Mutating a nanobody against a bacterial RidA family protein

The target, a bacterial RidA family protein: MAIEKQVVRYGPMEQFIPEGVRSGDLLTLSGQVSLDASGAVVGEDDIAAQVVQAYKNVKEVLSHFDATMDNIVDEMWLVTDISNVMASMGTVWPLRAEAYGVANPDVSQTLVQVGGLAMPGLMIEVKCIARV

The starting nanobody, numbered sequentially along its chain: QVQLVESGGGLVQPGGRLRLSCAASGFIFRVWTMQWYRQSPGTERELVAAISGMLDLTDYGDSVKGRFTISRDNAKTTVYLEMNSLKPEDTATYYCSARRRGVNYWGRGTQVTVSS

Predicted complex (target, then binder):
Amino acid sequence: MAIEKQVVRYGPMEQFIPEGVRSGDLLTLSGQVSLDASGAVVGEDDIAAQVVQAYKNVKEVLSHFDATMDNIVDEMWLVTDISNVMASMGTVWPLRAEAYGVANPDVSQTLVQVGGLAMPGLMIEVKCIARV
Amino acid sequence: QVQLVESGGGLVQPGGRLRLSCAASGFIFRVWTMQWYRQSPGTERELVAAISGMLDLTDYGDSVKGRFTISRDNAKTTVYLEMNSLKPEDTATYYCSARRRGVNYWGRGTQVTVSS
């Protein structure tokens, strides 16, 4: 049986990869990185700035589905240097909480180191699954 | 300001070859999808080929698959269309386009004429 999908496309590879896909109550987002609307990397060597920008981009995708951060049930942090991220948790974890608007969001979480991301200078990719 | 300047069009016989170039400026070239469109008189503009930002994924219109090749040179901020085995029905104005956040930005076009 074919699954109906609602897609949103506006990113660097929009013709090839949608930013978000909704099927029924399930909404999946393509991983978001620290690129601004012009395509510039925000915060080279600055994991805190990159976390802030990545969540701004997550919020933008959600807005196309009339959803908010409150709809997220799962997130994954794909990072290029896990030791750096862990050393920076005192700064980046509160920024994550600010993005969700609550101190301890009810979101399952994975943190994992990867060999690289799509562009030089990117330190984190945030992959989210939401229910709408 | 996005600027796109096409070149390389001309008159060619059926079975011939042409290479179109599009020099781009005013945006972060390597990040955004680049496209070639074409339009014949009395028709709507149609997508010929696309190459994604970042990963260089490519896609082609059915009528040109296997004959045309899109490529990009990020150092020269230039996108190319290699056109082989040209047919009279390929006669059109060819437009370079940058696709950014759901909006197409257009060049002025270059004419390709394939005479029978």

All structures and effects described here are computed predictions about the binding interface, not measurements.

Q: The binder's CDR2 residue S52 rests against target M13 and F16, and its L55 against M13. Is S52T/L55Y predicted to be tolerated without loss of affinity?

A: No, much of the predicted affinity is lost, and the mutant cannot be placed reliably on the target. Both side chains grow, so crowding near target M13 is plausible.

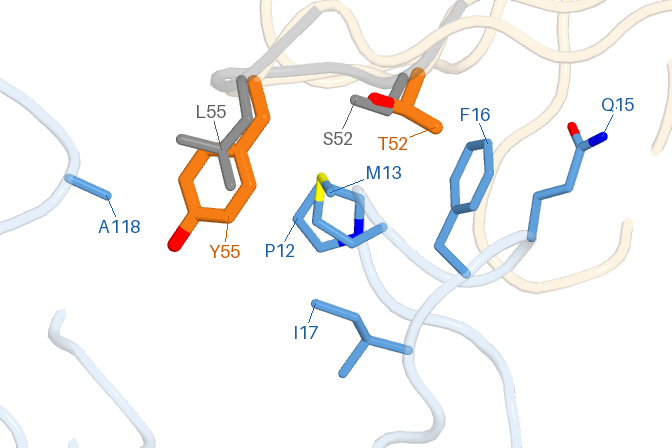
S52T/L55Y near target M13 and F16, with old side chains in gray, new ones in orange and target residues in blue. Here and below, any dashes link polar atoms that lie close in one sampled model; the description keeps to bonds found in a majority of the models.

Q: In CDR1, binder I28 lies against target G39 and A40. Is I28T/S52M, which also replaces the serine beside target M13 and F16, modelled as a worse binder than the current lead, the starting design?

A: Yes, far worse, with no dependable binding mode. Threonine offers less nonpolar surface and methionine needs more room than serine. Either could be responsible.

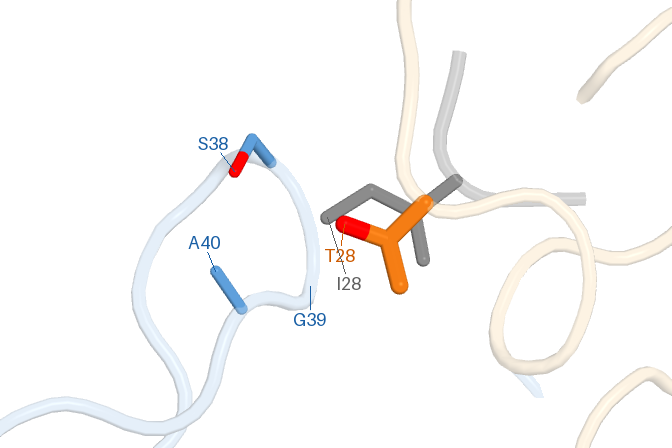
I28T beside target S38, G39 and A40.

Q: Binder M54, in CDR2, touches target P12, L35, A118 and M119, while S52 meets M13 and F16. Is S52Q/M54L expected to bind more tightly than the current lead?

A: No, predicted binding is weaker. Q52 keeps serine's contacts and hydrogen bonds to the backbone of target P12, and binder A50 meets target Q15. But L54 retains only M119, suggesting that branched leucine cannot match methionine's reach.

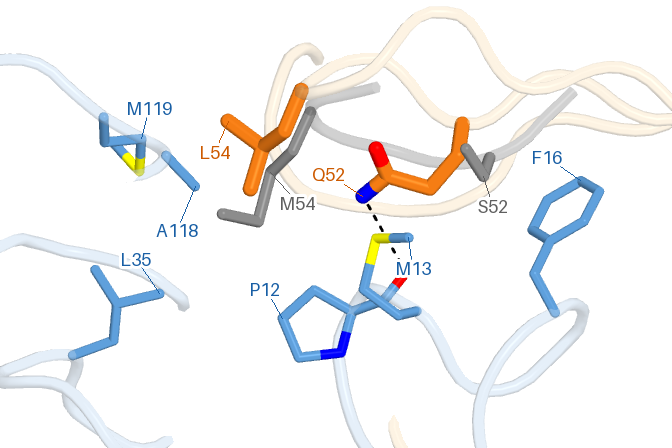
S52Q/M54L among target P12, M13, F16, L35, A118 and M119.

Q: In CDR3, binder R100 grazes target E14. Binder R101 touches target Y10 and A37, makes a salt bridge with E60, and hydrogen bonds to E14 through its backbone. What does R100P/R101K do to predicted affinity?

A: It raises it, and this mutant becomes the current lead. P100 only brushes target A37, and K101 has no lasting partner. Binder T33 gains a backbone hydrogen bond with target P12 and contact with F16. Binder M54 trades target P12 and A118 for M13, and binder G102 loses its hydrogen bond to E14. Proline may stiffen the loop usefully, but the contacts do not clearly explain the gain.

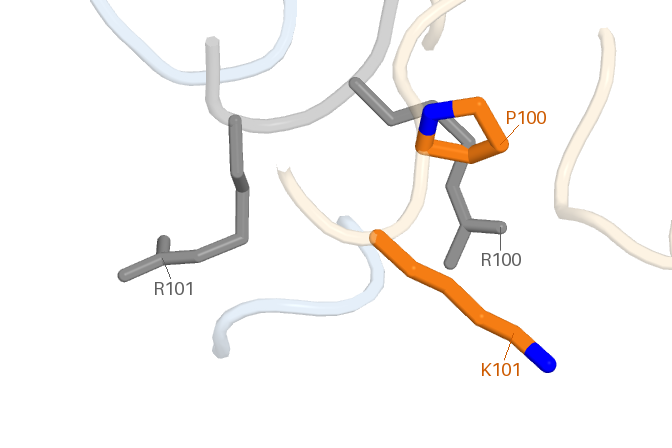
R100P/R101K, with the old binder laid onto the new pose and no target residue close enough to be drawn.

Q: Binder V31, in CDR1, nestles against target P12, G39 and M119, and binder R99, in CDR3, forms a salt bridge with target E14. Does the modelled affinity survive V31I/R99L?

A: No, it falls steeply, and no convincing complex emerges. Leucine cannot pair with glutamate's negative charge, a likely cost, though the larger isoleucine may also fit poorly.

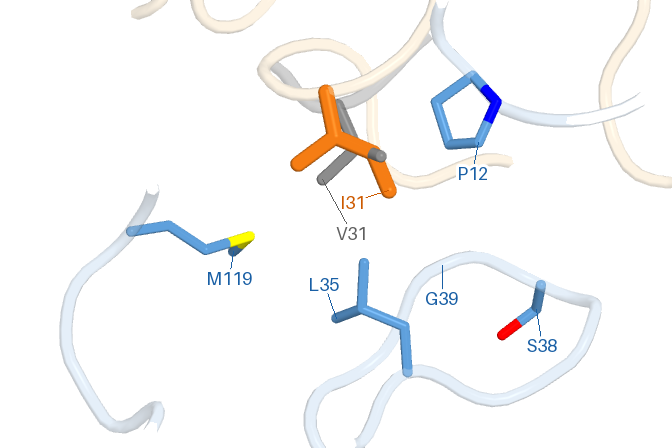
V31I near target P12, G39 and M119.

Q: Binder I28 contacts target G39 and A40, and M54 now contacts M13 and M119. Is I28L/M54V predicted to bind worse than the current lead?

A: Yes, it is worse. L28 keeps isoleucine's contacts and adds target S38, but V54 reaches only M119. Binder V31 also loses target P12, and binder L55 loses M13. As with leucine, a shorter, branched residue at 54 seems to leave nonpolar surface uncovered.

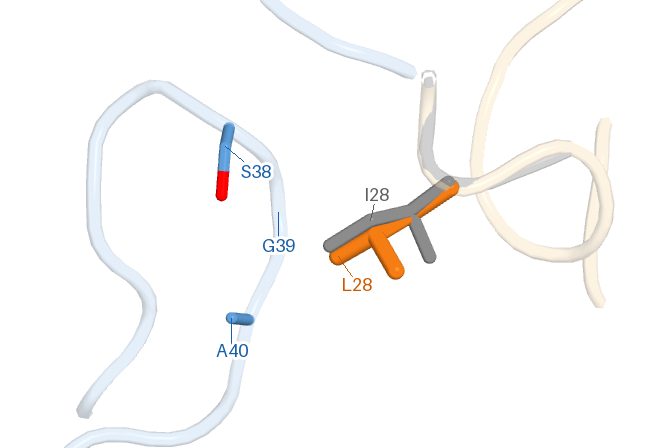
I28L beside target S38, G39 and A40.

Q: The binder's framework residue L47 skims target Q15, and A50 in CDR2 sits against that same glutamine. Should we expect L47R/A50M to bind more tightly than the current lead?

A: Yes, it is predicted to bind more tightly, and it becomes the current lead. R47 makes no persistent contact, while M50 spans target Q15 and F16. Binder T33 gains a hydrogen bond to Q15, M54 regains target A118, and K101 reaches target A37. Binder R99 lies less closely against E14 but keeps its salt bridge. Methionine probably fills space that alanine left open, although the two mutations were not tried separately.

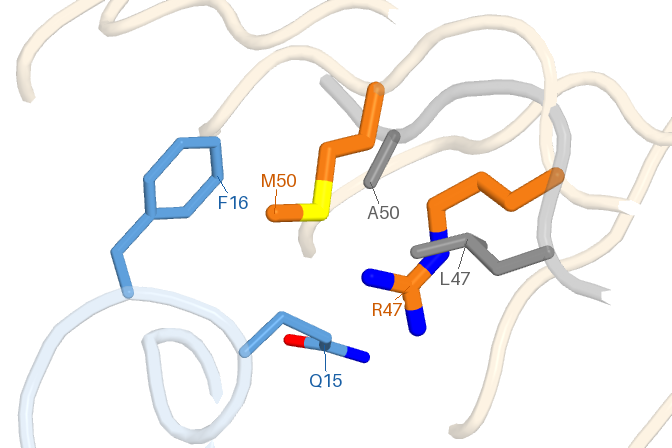
L47R/A50M near target Q15 and F16.

Q: Binder I51, in CDR2, makes glancing contact with target F16, and S52 lies against M13 and F16. What does I51T/S52R do to the computed affinity?

A: It lowers it sharply, leaving the binding mode uncertain. Arginine brings bulk and charge to a nonpolar patch, and threonine may weaken the support beneath CDR2.

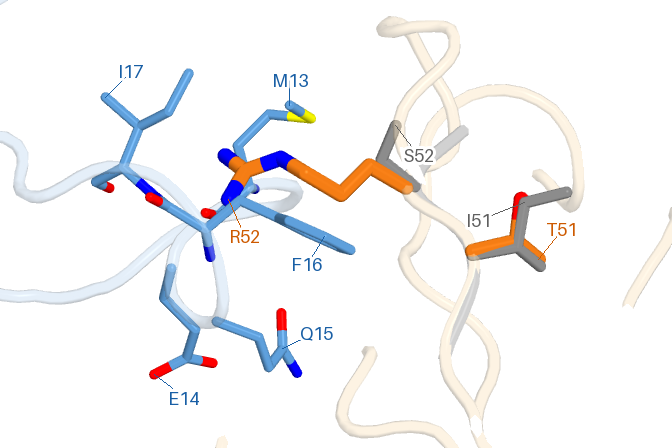
I51T/S52R laid onto the earlier design's pose, near target M13, Q15 and F16.

Q: Binder I28 now covers target S38, G39 and A40, and S52 still meets M13 and F16. Is I28P/S52G tolerated in the prediction?

A: No, the predicted loss of affinity is large. P28 holds only target S38, G52 scarcely reaches M13 and F16, and binder M54 swaps target A118 for L35. Proline uncovers part of the target loop and may distort CDR1, but this pair alone cannot assign the blame.

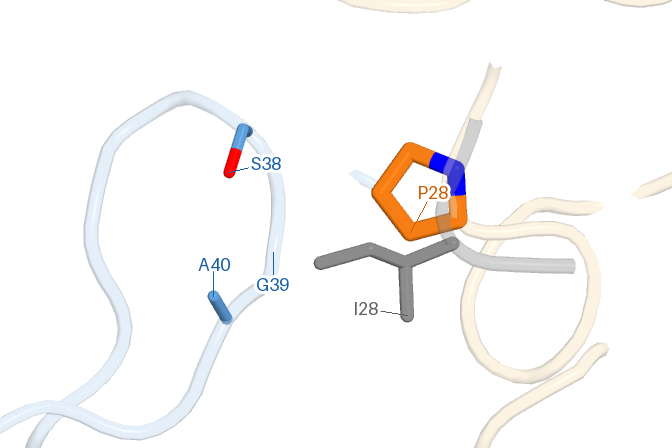
I28P beside target S38, G39 and A40.

Q: Binder L55 leans on target M13, and binder K101 on A37 and S38. Is L55F/K101R modelled as a worse binder than the current lead?

A: No, it is about equivalent, and the lead stays. F55 keeps M13 and adds target A118, which binder M54 gives up, while R101 touches only A37. Contacts seem to be redistributed with little net gain.

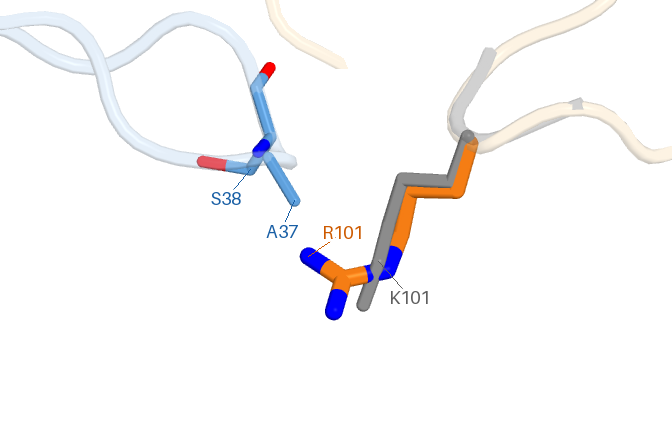
K101R beside target A37 and S38.

Q: Binder G53, in CDR2, has no regular target contact, while R99 pairs with target E14. Is G53F/R99I predicted to bind more tightly than the current lead?

A: No, predicted binding is far weaker, and the complex is poorly defined. Isoleucine cannot make the salt bridge. Glycine may also matter without touching the target, because it permits backbone turns that other residues resist.

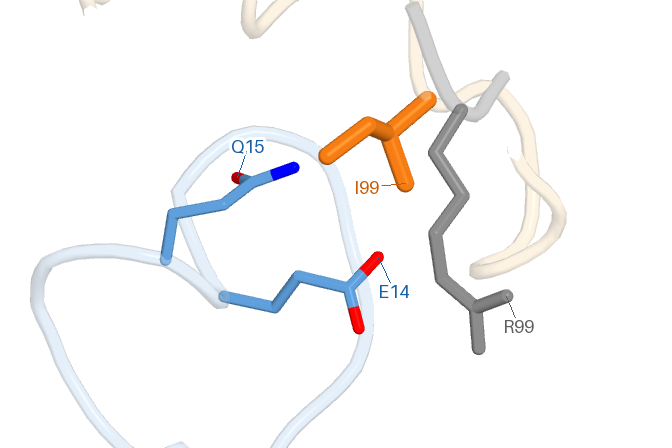
R99I laid onto the earlier design's pose, near target E14 and Q15.

Q: Binder S52 and L55 both touch target M13, and S52 also touches F16. What is S52D/L55D expected to do to affinity?

A: It lowers it greatly, and the model finds no trustworthy placement. Burying carboxylates against methionine and phenylalanine would strip away their water without offering a compensating charge, which probably contributes.

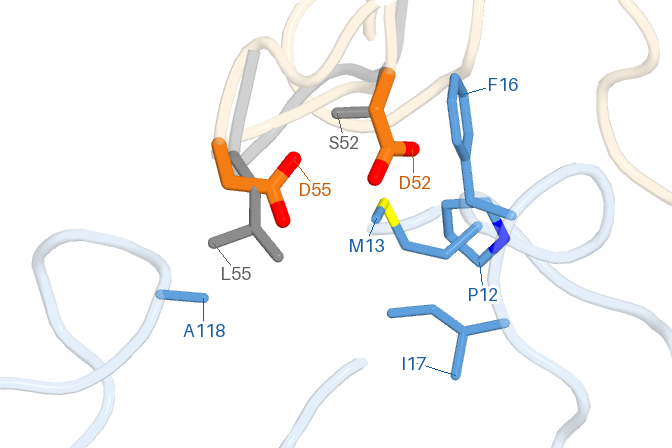
S52D/L55D laid onto the earlier design's pose, near target M13 and F16.

Q: Binder V31 fits against target P12, G39 and M119, and S52 against M13 and F16. Can the binder take V31G/S52F without losing predicted affinity?

A: No, the loss is severe, with no credible docked arrangement. Glycine removes a nonpolar contact surface, while phenylalanine may be too large for serine's place, however well its chemistry suits the neighbours.

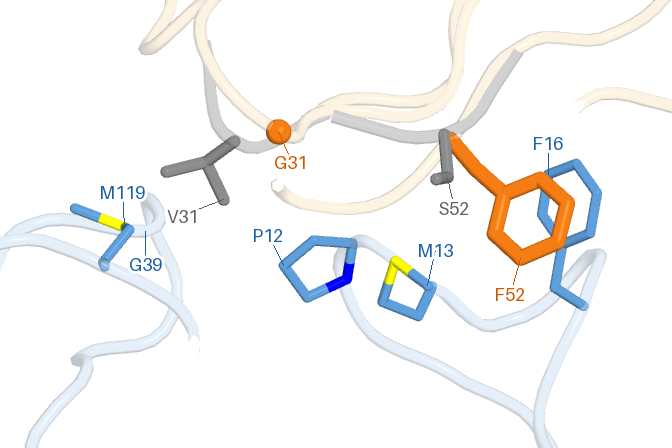
V31G/S52F laid onto the earlier design's pose, near target P12, M13, F16, G39 and M119.

Q: Again take binder S52, beside target M13 and F16, and L55, on M13. Is S52G/L55F predicted to bind worse than the current lead?

A: No, it is roughly equivalent, and the lead is kept. G52 makes only faint contact, but F55 spreads over target M13, I17 and A118. Binder M54 exchanges target A118 for P12 and L35, R99 lies closer against E14, and T33 loses its hydrogen bond to Q15. Glycine at 52 is thus acceptable, at least alongside F55. That points toward proline as the trouble in I28P/S52G.

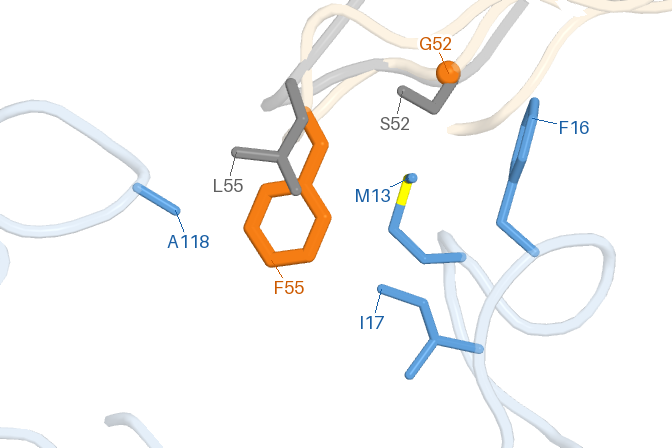
S52G/L55F near target M13, F16, I17 and A118.

Q: Binder R30, in CDR1, just reaches target P120, and M50 lies across Q15 and F16. Does R30L/M50H bind more tightly than the current lead in the model?

A: No, predicted binding is much weaker. L30 grazes target M119 and H50 still meets Q15 and F16, while binder I28 loses target S38 and L55 loses M13. These modest shifts hardly explain so large a drop, though rigid, polar histidine may fit less well than methionine.

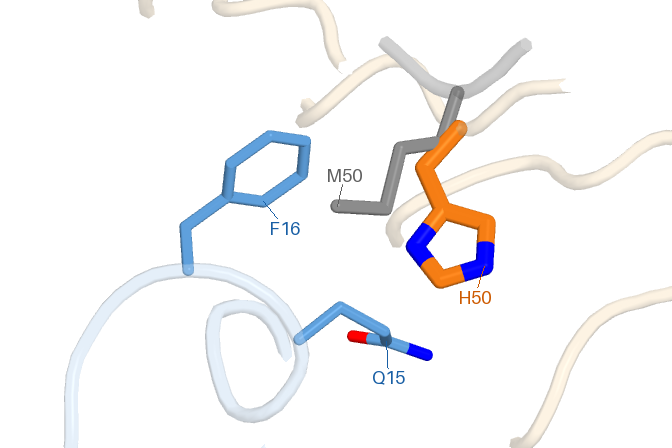
M50H beside target Q15 and F16.

Q: Binder I28 lies along target S38, G39 and A40, and G53 has no consistent partner. What does I28V/G53E do to predicted affinity?

A: It lowers it drastically, and the binder's position becomes uncertain. Valine is a mild change, so suspicion falls on replacing glycine, which may disturb the CDR2 turn. Neither mutation is isolated, however.

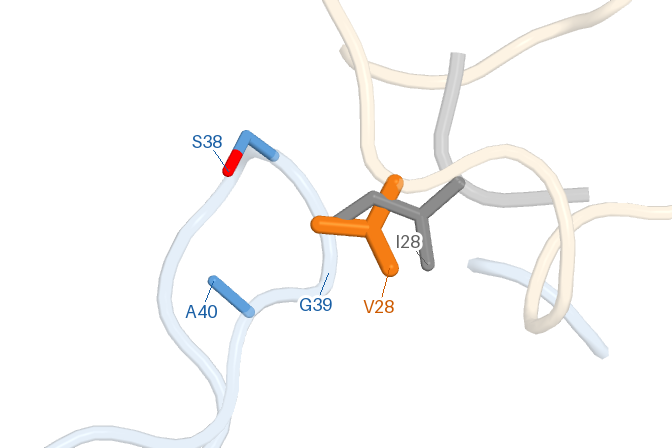
I28V beside target S38, G39 and A40.

Q: Binder S52 touches target M13 and F16, and R99 makes its salt bridge with E14. Is S52T/R99K expected to leave affinity intact?

A: No, predicted affinity drops heavily, with no reliable complex. Even conservative changes can be costly. Threonine's extra methyl group may crowd position 52, and lysine keeps the charge but lacks arginine's reach and hydrogen-bonding geometry.

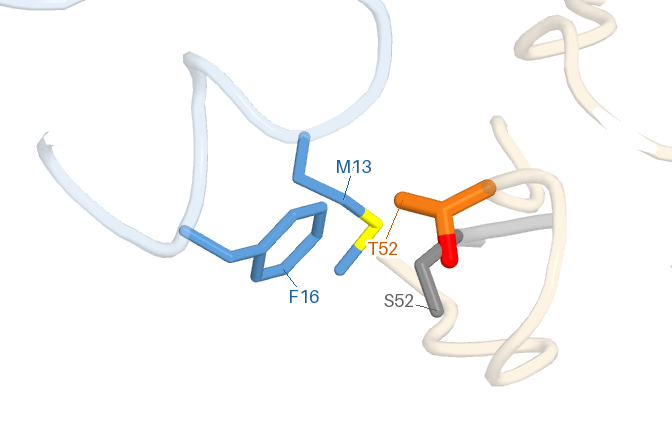
S52T beside target M13 and F16.

Q: Binder L55 rests on target M13, and R99 pairs with E14. Is L55V/R99H a worse predicted binder than the current lead?

A: Yes, far worse. V55 hardly reaches M13, and H99 hydrogen bonds to E14 in place of the salt bridge. Shorter reach at 55 and a mostly uncharged residue at 99 probably both contribute.

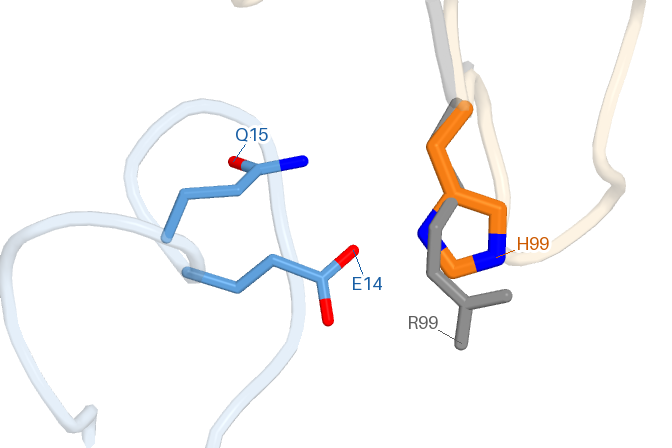
R99H beside target E14 and Q15.

The best design overall carries L47R/A50M/R100P/R101K. It is predicted to bind far better than the starting nanobody, with a confidently modelled interface.

Its sequence: QVQLVESGGGLVQPGGRLRLSCAASGFIFRVWTMQWYRQSPGTERERVAMISGMLDLTDYGDSVKGRFTISRDNAKTTVYLEMNSLKPEDTATYYCSARPKGVNYWGRGTQVTVSS

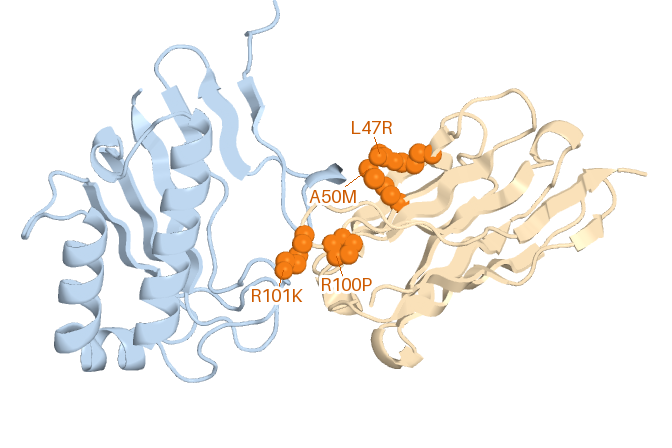
The whole final complex, with the target pale blue, the binder pale orange and the side chains that differ from the start as orange spheres.

What, then, does this target want? The predictions favor nonpolar coverage of target P12, M13, F16 and M119, supported by well-placed polar bonds. In the binder's CDR1, I28 and V31 supply medium-sized hydrophobic side chains against the target loop around G39. Binder W32 covers target G11 and P12 and hydrogen bonds to the backbone of S38, while T33 bonds to P12 and Q15. Neither was mutated, so their importance is inferred from contacts, as is that of binder L57 on target F16.

In CDR2, the predictions favor flexible methionines at 50 and 54, a small residue at 52, glycine at 53, and leucine or phenylalanine at 55. In CDR3, they favor arginine at 99 for target E14, and proline at 100 followed by lysine or arginine.

They argue against anything larger than serine at 52, branched residues at 54, acidic residues facing target M13 and F16, proline at 28, histidine at 50, and replacing G53 or R99. Because every mutant changed two positions, these preferences are inferences from pairs of mutations.